# Design review: a nanobody against a DUF1127 protein

Target, a DUF1127 domain-containing protein from Rhodobacterales: MSISSTHNDTALGDLKHKFASAFQTIAESWNTYRRKRQAYTTTFAELAGLSARDLADLGFSRGDIRRVAREAAEMV

Starting nanobody (VHH): EVQLVESGGGTVQPGGSLRLSCEVSGTTDPILTMGWDRQAPGKQRELVATIIGDDVTDYADSVKGRFAISRDKDKNTVYLEMNNLKPEDTAVYYCDVELLDPNLGRLSESWGQGTQVTVSS

Structure prediction before any mutation:
Amino acid sequence: MSISSTHNDTALGDLKHKFASAFQTIAESWNTYRRKRQAYTTTFAELAGLSARDLADLGFSRGDIRRVAREAAEMV
Amino acid sequence: EVQLVESGGGTVQPGGSLRLSCEVSGTTDPILTMGWDRQAPGKQRELVATIIGDDVTDYADSVKGRFAISRDKDKNTVYLEMNNLKPEDTAVYYCDVELLDPNLGRLSESWGQGTQVTVSS
Repeated sequence: MSISSTHNDTALGDLKHKFASAFQTIAESWNTYRRKRQAYTTTFAELAGLSARDLADLGFSRGDIRRVAREAAEMV
Repeated sequence: EVQLVESGGGTVQPGGSLRLSCEVSGTTDPILTMGWDRQAPGKQRELVATIIGDDVTDYADSVKGRFAISRDKDKNTVYLEMNNLKPEDTAVYYCDVELLDPNLGRLSESWGQGTQVTVSS
């Protein structure tokens, strides 16, 4: 990213930087939320769609589904 | 501090129905899931039902077709409609939630104090 300081308007540049930084922080928090929510939701739905036998083949019971979904969300 | 308050428990005869409610307060963090667990005397805690969002659900095999979980998206409240109750359903029922702190990316799980459901002939 190219930074250009071709003007004598440091106060305006500082204000733009503050707004961009705050917006980036909000966007990063939203991206983190979306990523983890997606991992949790996807993992939960995939496991919830399995039969008890299929879950047991993976080493799980239905009581494990939330824990596994939580672990998936924590890894992303 | 997040608080979960269960209500609607009680004693019913076999074949009866109950509706449990759980209201979540004390947090502004988004709620990923809401659900119900139960624990009968001398047994391990058992998942009963979970809801993600408004429509993705999972049920224990022992309650599928008899219990229905639903959520009021406007009130942070989850419900469990329990129909055709059996003595095996006797337990303390706990509301649970999974929260996500969007700023820290941290997940946390909370439970209520429980409500007793007794099915006796």

The site is helical. One stretch of the target presents the aromatic residues Y33, Y40 and F44, with K36 and R37 among them, and another presents R62, R66 and R70. The starting binder meets the aromatics mostly with nonpolar CDR side chains and the three arginines mostly with acidic ones.

Residues are numbered sequentially along each chain, not by an antibody scheme. Every structure and binding effect here comes from computation, not experiment. Each design is one mutation of the template, meaning the best sequence so far.

## 1. L32→Q

Should L32→Q be adopted, the target is predicted to be held more weakly. The CDR1 leucine rests against target R37 and Y40, whereas the glutamine variant cannot be placed reliably on the target. A polar amide is probably a poor substitute for that nonpolar contact, and leucine stays.

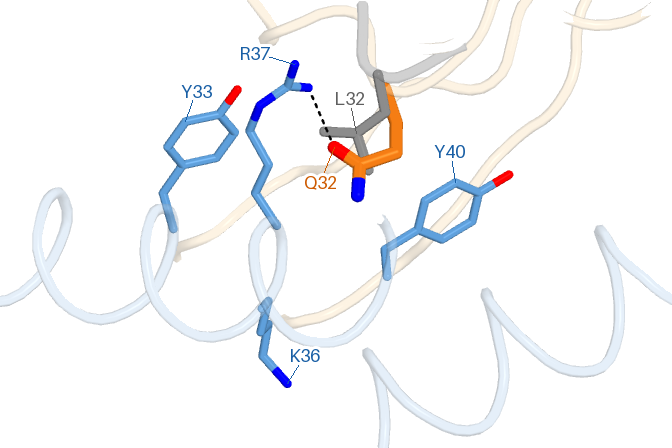
Binder L32→Q near target Y33, K36, R37 and Y40, with the old side chain gray, the new one orange and target residues blue. Each close-up shows one of several predicted models, with close polar atoms joined by dashes; only those that persist from model to model count as bonds in the text.

## 2. D96→S

With D96→S, predicted affinity stays put. The CDR3 aspartate forms a salt bridge with target R66, which serine hardly reaches, and binder L107 also loses contact with target R70. The bridge appears dispensable, but removing it gains nothing, so the template is unchanged.

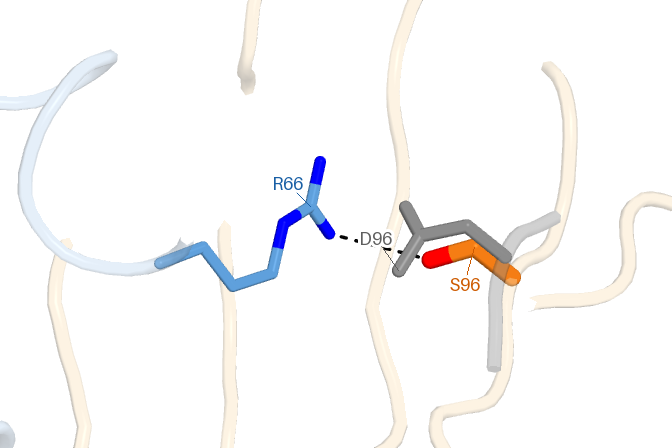
Binder D96→S beside target R66.

## 3. L32→E

Where L32→E is made, computed affinity slips. Glutamate might in principle pair with target R37, but leucine's packing on R37 and Y40 gives way to no dependable binding mode. A nearby positive charge does not seem enough to make this a site for an acid.

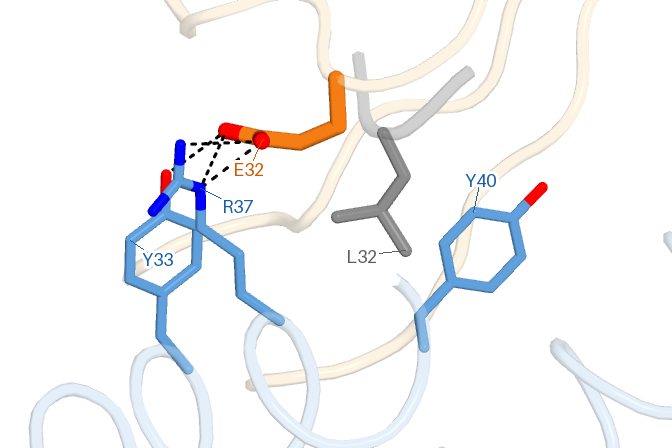
Binder L32→E near target Y33, R37 and Y40.

## 4. I52→K

What I52→K does to predicted binding is reduce it. The CDR2 isoleucine lies against target Y40, T41 and F44, and with lysine the modelled complex becomes uncertain. A long, positively charged side chain may be hard to accommodate on this largely aromatic patch. Isoleucine stays.

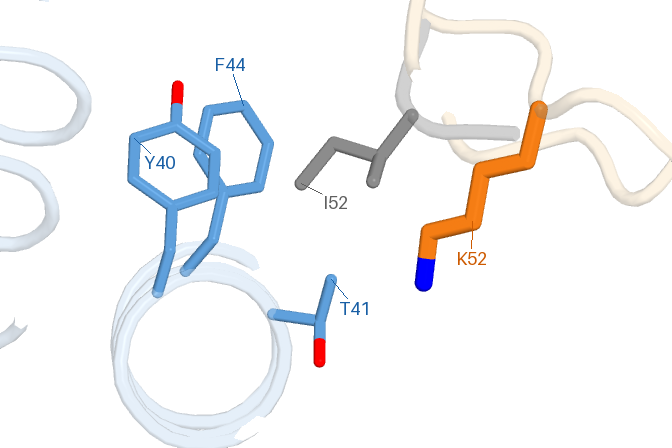
Binder I52→K with target Y40, T41 and F44.

## 5. D58→N

Introduce D58→N and what you get is a large improvement in predicted binding. In CDR2, aspartate touches target F44 and A48 and forms a salt bridge with R62. Asparagine keeps the F44 contact, packs against R62 and hydrogen-bonds to its backbone.

The two side chains are similar in size, but the amide is neutral and can donate a hydrogen bond. That plausibly suits this spot beside an aromatic ring better than a charge does. This design becomes the template.

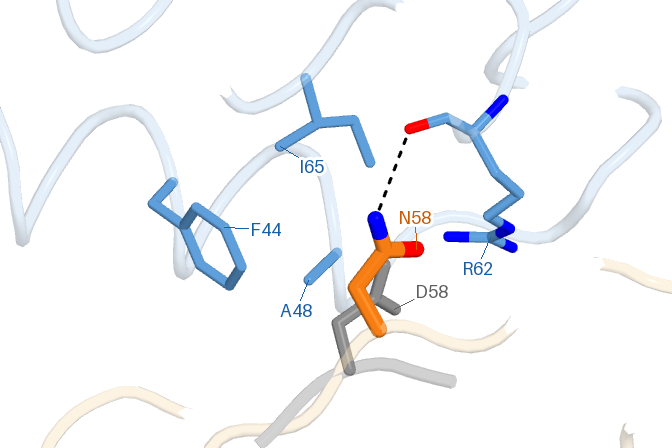
Binder D58→N among target F44, A48, R62 and I65.

## 6. P30→D

Should P30→D be adopted, the target is expected to be held more tightly. The CDR1 proline only packs against target Y33, while aspartate adds a hydrogen bond to it and a salt bridge with R37. Elsewhere, binder T33 reaches target F44, and binder L107 trades target Y40 for A73.

A polar group able to engage the tyrosine may explain the gain, though replacing proline also frees the backbone. D30 is carried forward with N58.

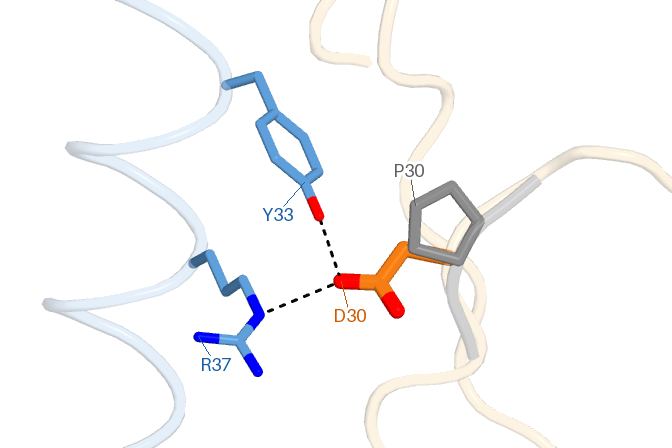
Binder P30→D with target Y33 and R37.

## 7. G105→S

In the event of G105→S, affinity will probably hold steady. The CDR3 glycine only grazes target T32 and K36. Serine hydrogen-bonds to the backbone of target Y33 and, through its own backbone, to K36. Binder D30, L100 and L107 each lose a packing contact, which may cancel the benefit. Glycine stays.

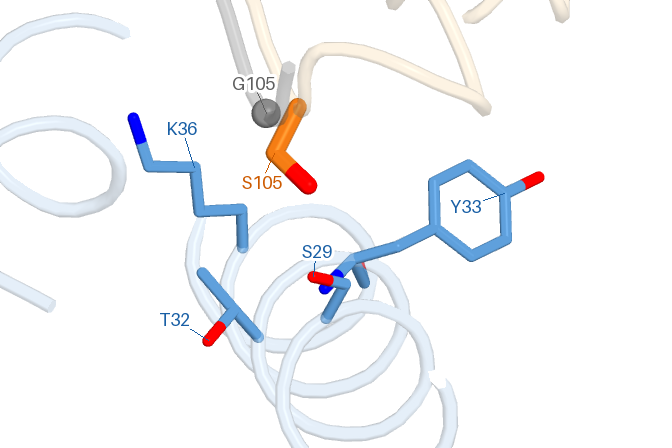
Binder G105→S near target S29, T32, Y33 and K36.

## 8. L32→Y

Where L32→Y is made, predicted affinity falls steeply. Leucine's contacts with target R37 and Y40 are again replaced by no trustworthy arrangement, so the cause can only be inferred. With an amide, an acid and a large aromatic all faring worse, the position seems to need leucine's compact, nonpolar shape.

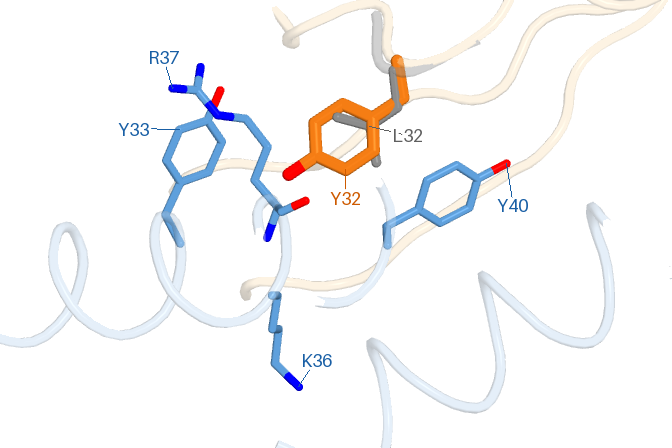
Binder L32→Y near target Y33, K36, R37 and Y40.

## 9. G105→N

The G105→N variant does essentially nothing to computed binding. Unlike glycine, asparagine packs against target T32, Y33 and K36 and hydrogen-bonds to S29, including its backbone. Binder N103 loses its own backbone bond to S29, so this may be more an exchange than a gain. The template stands.

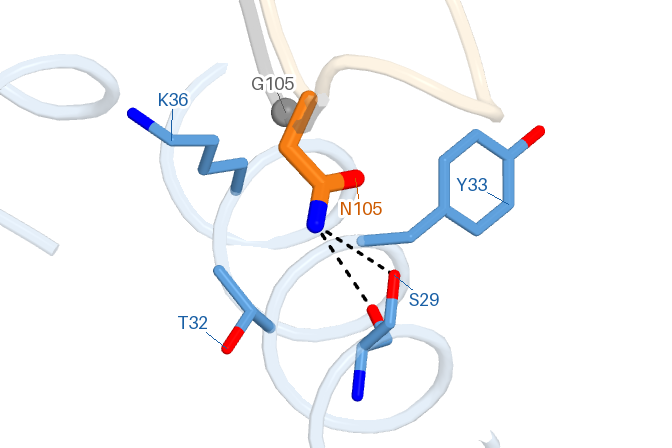
Binder G105→N near target S29, T32, Y33 and K36.

## 10. L107→W

Introduce L107→W and the prediction is a decline in binding. The CDR3 leucine touches target A73 and E74. Tryptophan keeps both, extends to Y40 and R70, and hydrogen-bonds to E74, while binder T33 and E98 gain hydrogen bonds too.

However, binder E109 loses its salt bridge with target R70, and binder L100 leaves target K36. The bulky ring may disturb its neighbours more than it contributes, and leucine is retained.

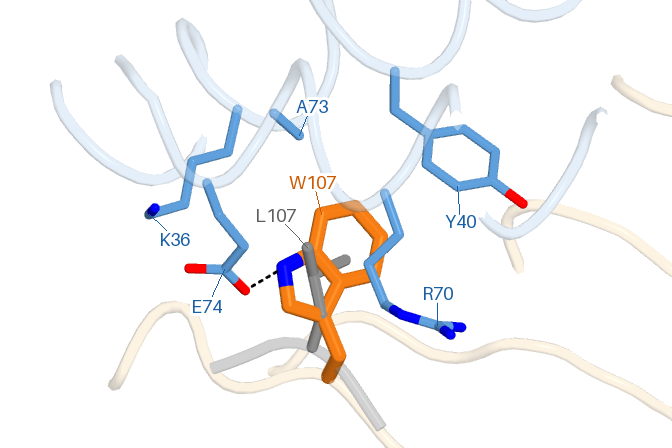
Binder L107→W with target K36, Y40, R70, A73 and E74.

## 11. D30→T

Should D30→T be adopted, the target is predicted to be held about as tightly. Threonine keeps the packing and hydrogen bond with target Y33 but gives up the salt bridge with R37. This suggests that the earlier gain over proline does not depend on charge. The template keeps aspartate.

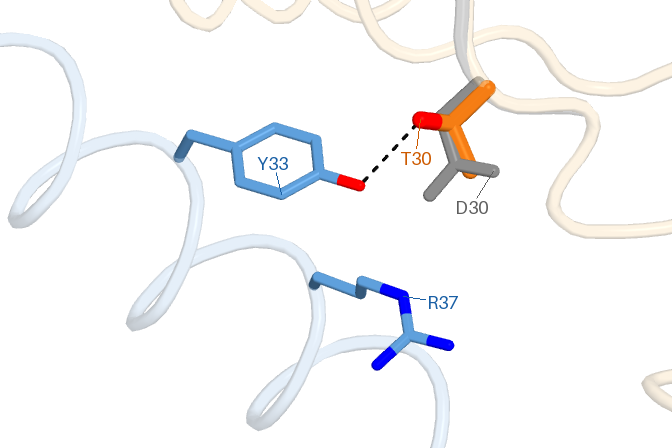
Binder D30→T with target Y33 and R37.

## 12. D96→R

With D96→R, affinity will probably stay where it is. The salt bridge with target R66 becomes packing between like charges. Binder E98 gains contacts with target Y40 and R66, while binder T33, N103 and L107 each lose one. Tolerance of both serine and arginine suggests that charge here matters little. Aspartate stays.

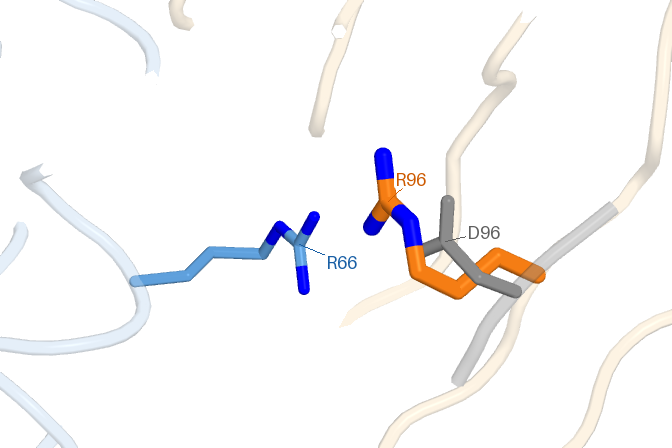
Binder D96→R beside target R66.

## 13. I52→L

Where I52→L is made, modelled affinity climbs. Leucine keeps isoleucine's contacts with target T41 and F44 but drops Y40. Binder T33 now hydrogen-bonds to target Y40 and R66, although binder E109 loses a salt bridge with R66.

Moving the branch point away from the backbone may let the neighbouring CDR1 settle better against the target. L52 joins the template.

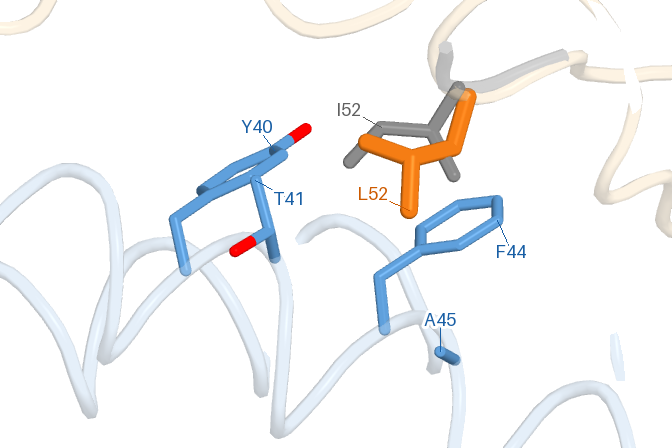
Binder I52→L near target Y40, T41, F44 and A45.

## 14. N103→D

N103→D does next to nothing to predicted binding. Both residues hydrogen-bond to target S29 through the CDR3 backbone, which probably explains why the added charge has so little effect. The mutation is not carried forward.

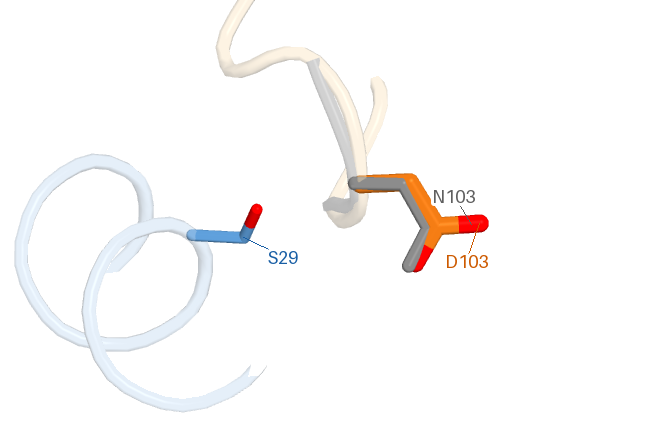
Binder N103→D beside target S29.

## 15. G105→R

Introduce G105→R and you get no shift in computed binding. Arginine lies along target S29, T32 and Y33, far more contact than glycine makes. In return, binder D30 and L100 lose their packing on target Y33 and K36, respectively, and binder N103 loses its bond to S29. Again the contacts seem merely redistributed, and glycine stays.

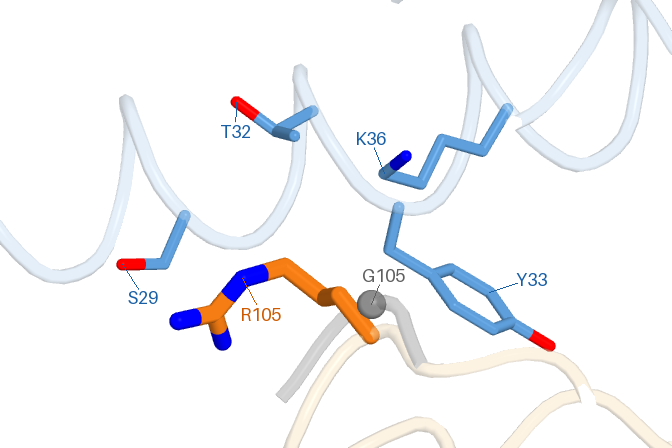
Binder G105→R near target S29, T32, Y33 and K36.

## 16. N103→V

Should N103→V be adopted, the predicted hold on the target is about the same. The backbone hydrogen bond to target S29 survives even with a nonpolar side chain, supporting the view that the side chain contributes little. Asparagine remains.

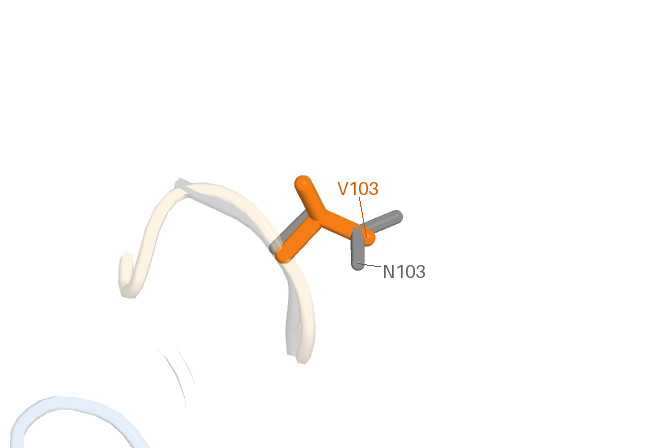
Binder N103→V, with no target residue close enough to be drawn.

## 17. N58→H

In the event of N58→H, affinity will probably decrease. Histidine keeps asparagine's packing and hydrogen bond at target R62 and adds contacts with F44, A48 and I65. Binder D61 and E109 gain salt bridges, but binder T33 loses its hydrogen bonds to target R66, and E109 its packing on R70.

The bond to the R62 backbone thus seems insufficient alone, and the larger ring may shift the fit around it. Asparagine stays.

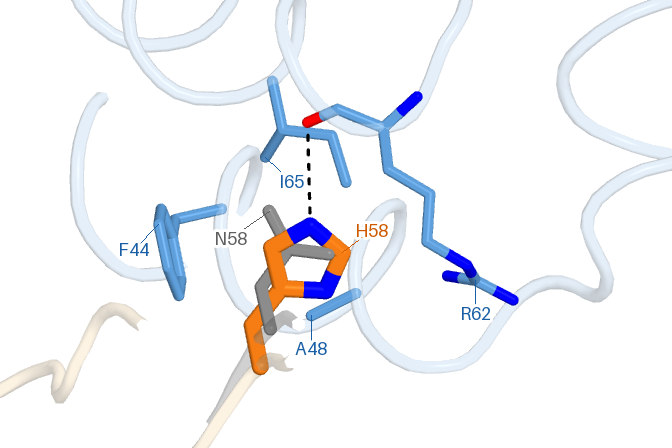
Binder N58→H among target F44, A48, R62 and I65.

## 18. Y59→Q

Where Y59→Q is made, predicted affinity is preserved. Both side chains at this CDR2 position only brush target R62, so it appears peripheral. Binder E98 gains packing on target R70 without evident benefit, and tyrosine is kept.

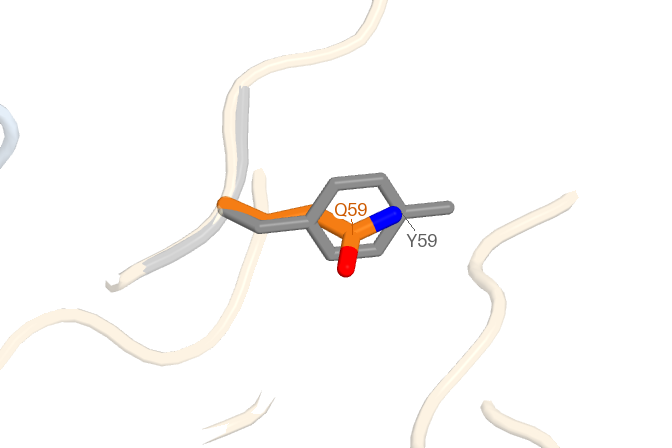
Binder Y59→Q, with no target residue close enough to be drawn.

## 19. L52→S

What L52→S does to modelled binding is essentially nothing. Serine still touches target F44 but loses T41, and binder T33 loses its backbone bond to target R66. Extensive nonpolar packing therefore seems unnecessary here. Like leucine, serine is uncharged and lacks isoleucine's branch next to the backbone, which may matter more. Leucine stays.

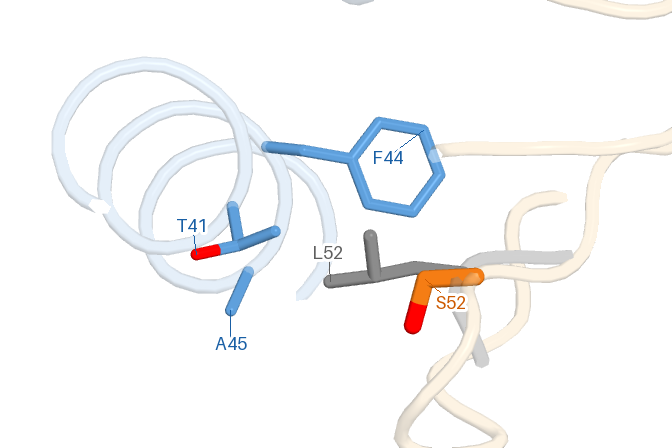
Binder L52→S near target T41, F44 and A45.

## The resulting design

The best design carries P30→D, I52→L and D58→N, and is predicted to bind far better than the starting nanobody, with a confidently modelled interface.

Final sequence: EVQLVESGGGTVQPGGSLRLSCEVSGTTDDILTMGWDRQAPGKQRELVATILGDDVTNYADSVKGRFAISRDKDKNTVYLEMNNLKPEDTAVYYCDVELLDPNLGRLSESWGQGTQVTVSS

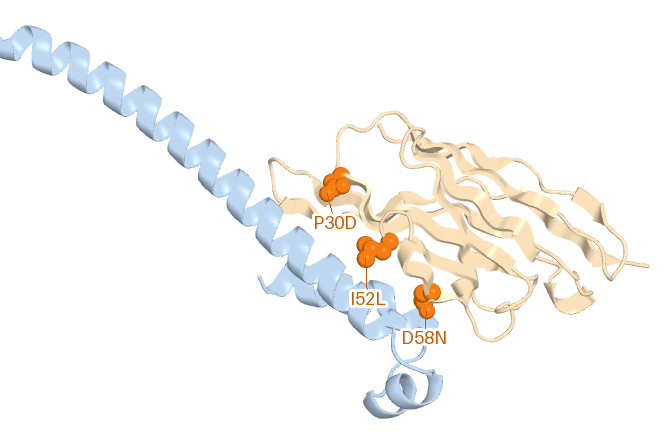
The whole final complex, with the target pale blue, the binder pale orange and side chains that differ from the start as orange spheres.

## What this target wants

The predictions favor covering the target's aromatic stretch with modestly sized side chains. Binder L32 against target Y40 is especially sensitive and is best left as leucine. Binder position 58 favors asparagine, bonded to the backbone of target R62. Position 30 favors a small polar residue, aspartate or threonine, that hydrogen-bonds to target Y33. Position 52, against target F44, takes leucine or serine.

Binder T33 links target Y40 and R66, binder L100 and P102 cover target Y33, and binder E98 and E109 pair with target R70, though none of these was mutated. Binder positions 59, 96, 103 and 105 tolerate the changes tried without predicted gain.

The predictions argue against glutamine, glutamate or tyrosine at binder position 32, lysine at 52, aspartate or histidine at 58, and tryptophan at 107. Despite the target's many arginines, a salt bridge is no guarantee of better predicted binding, and neither is a larger side chain that touches more of the surface.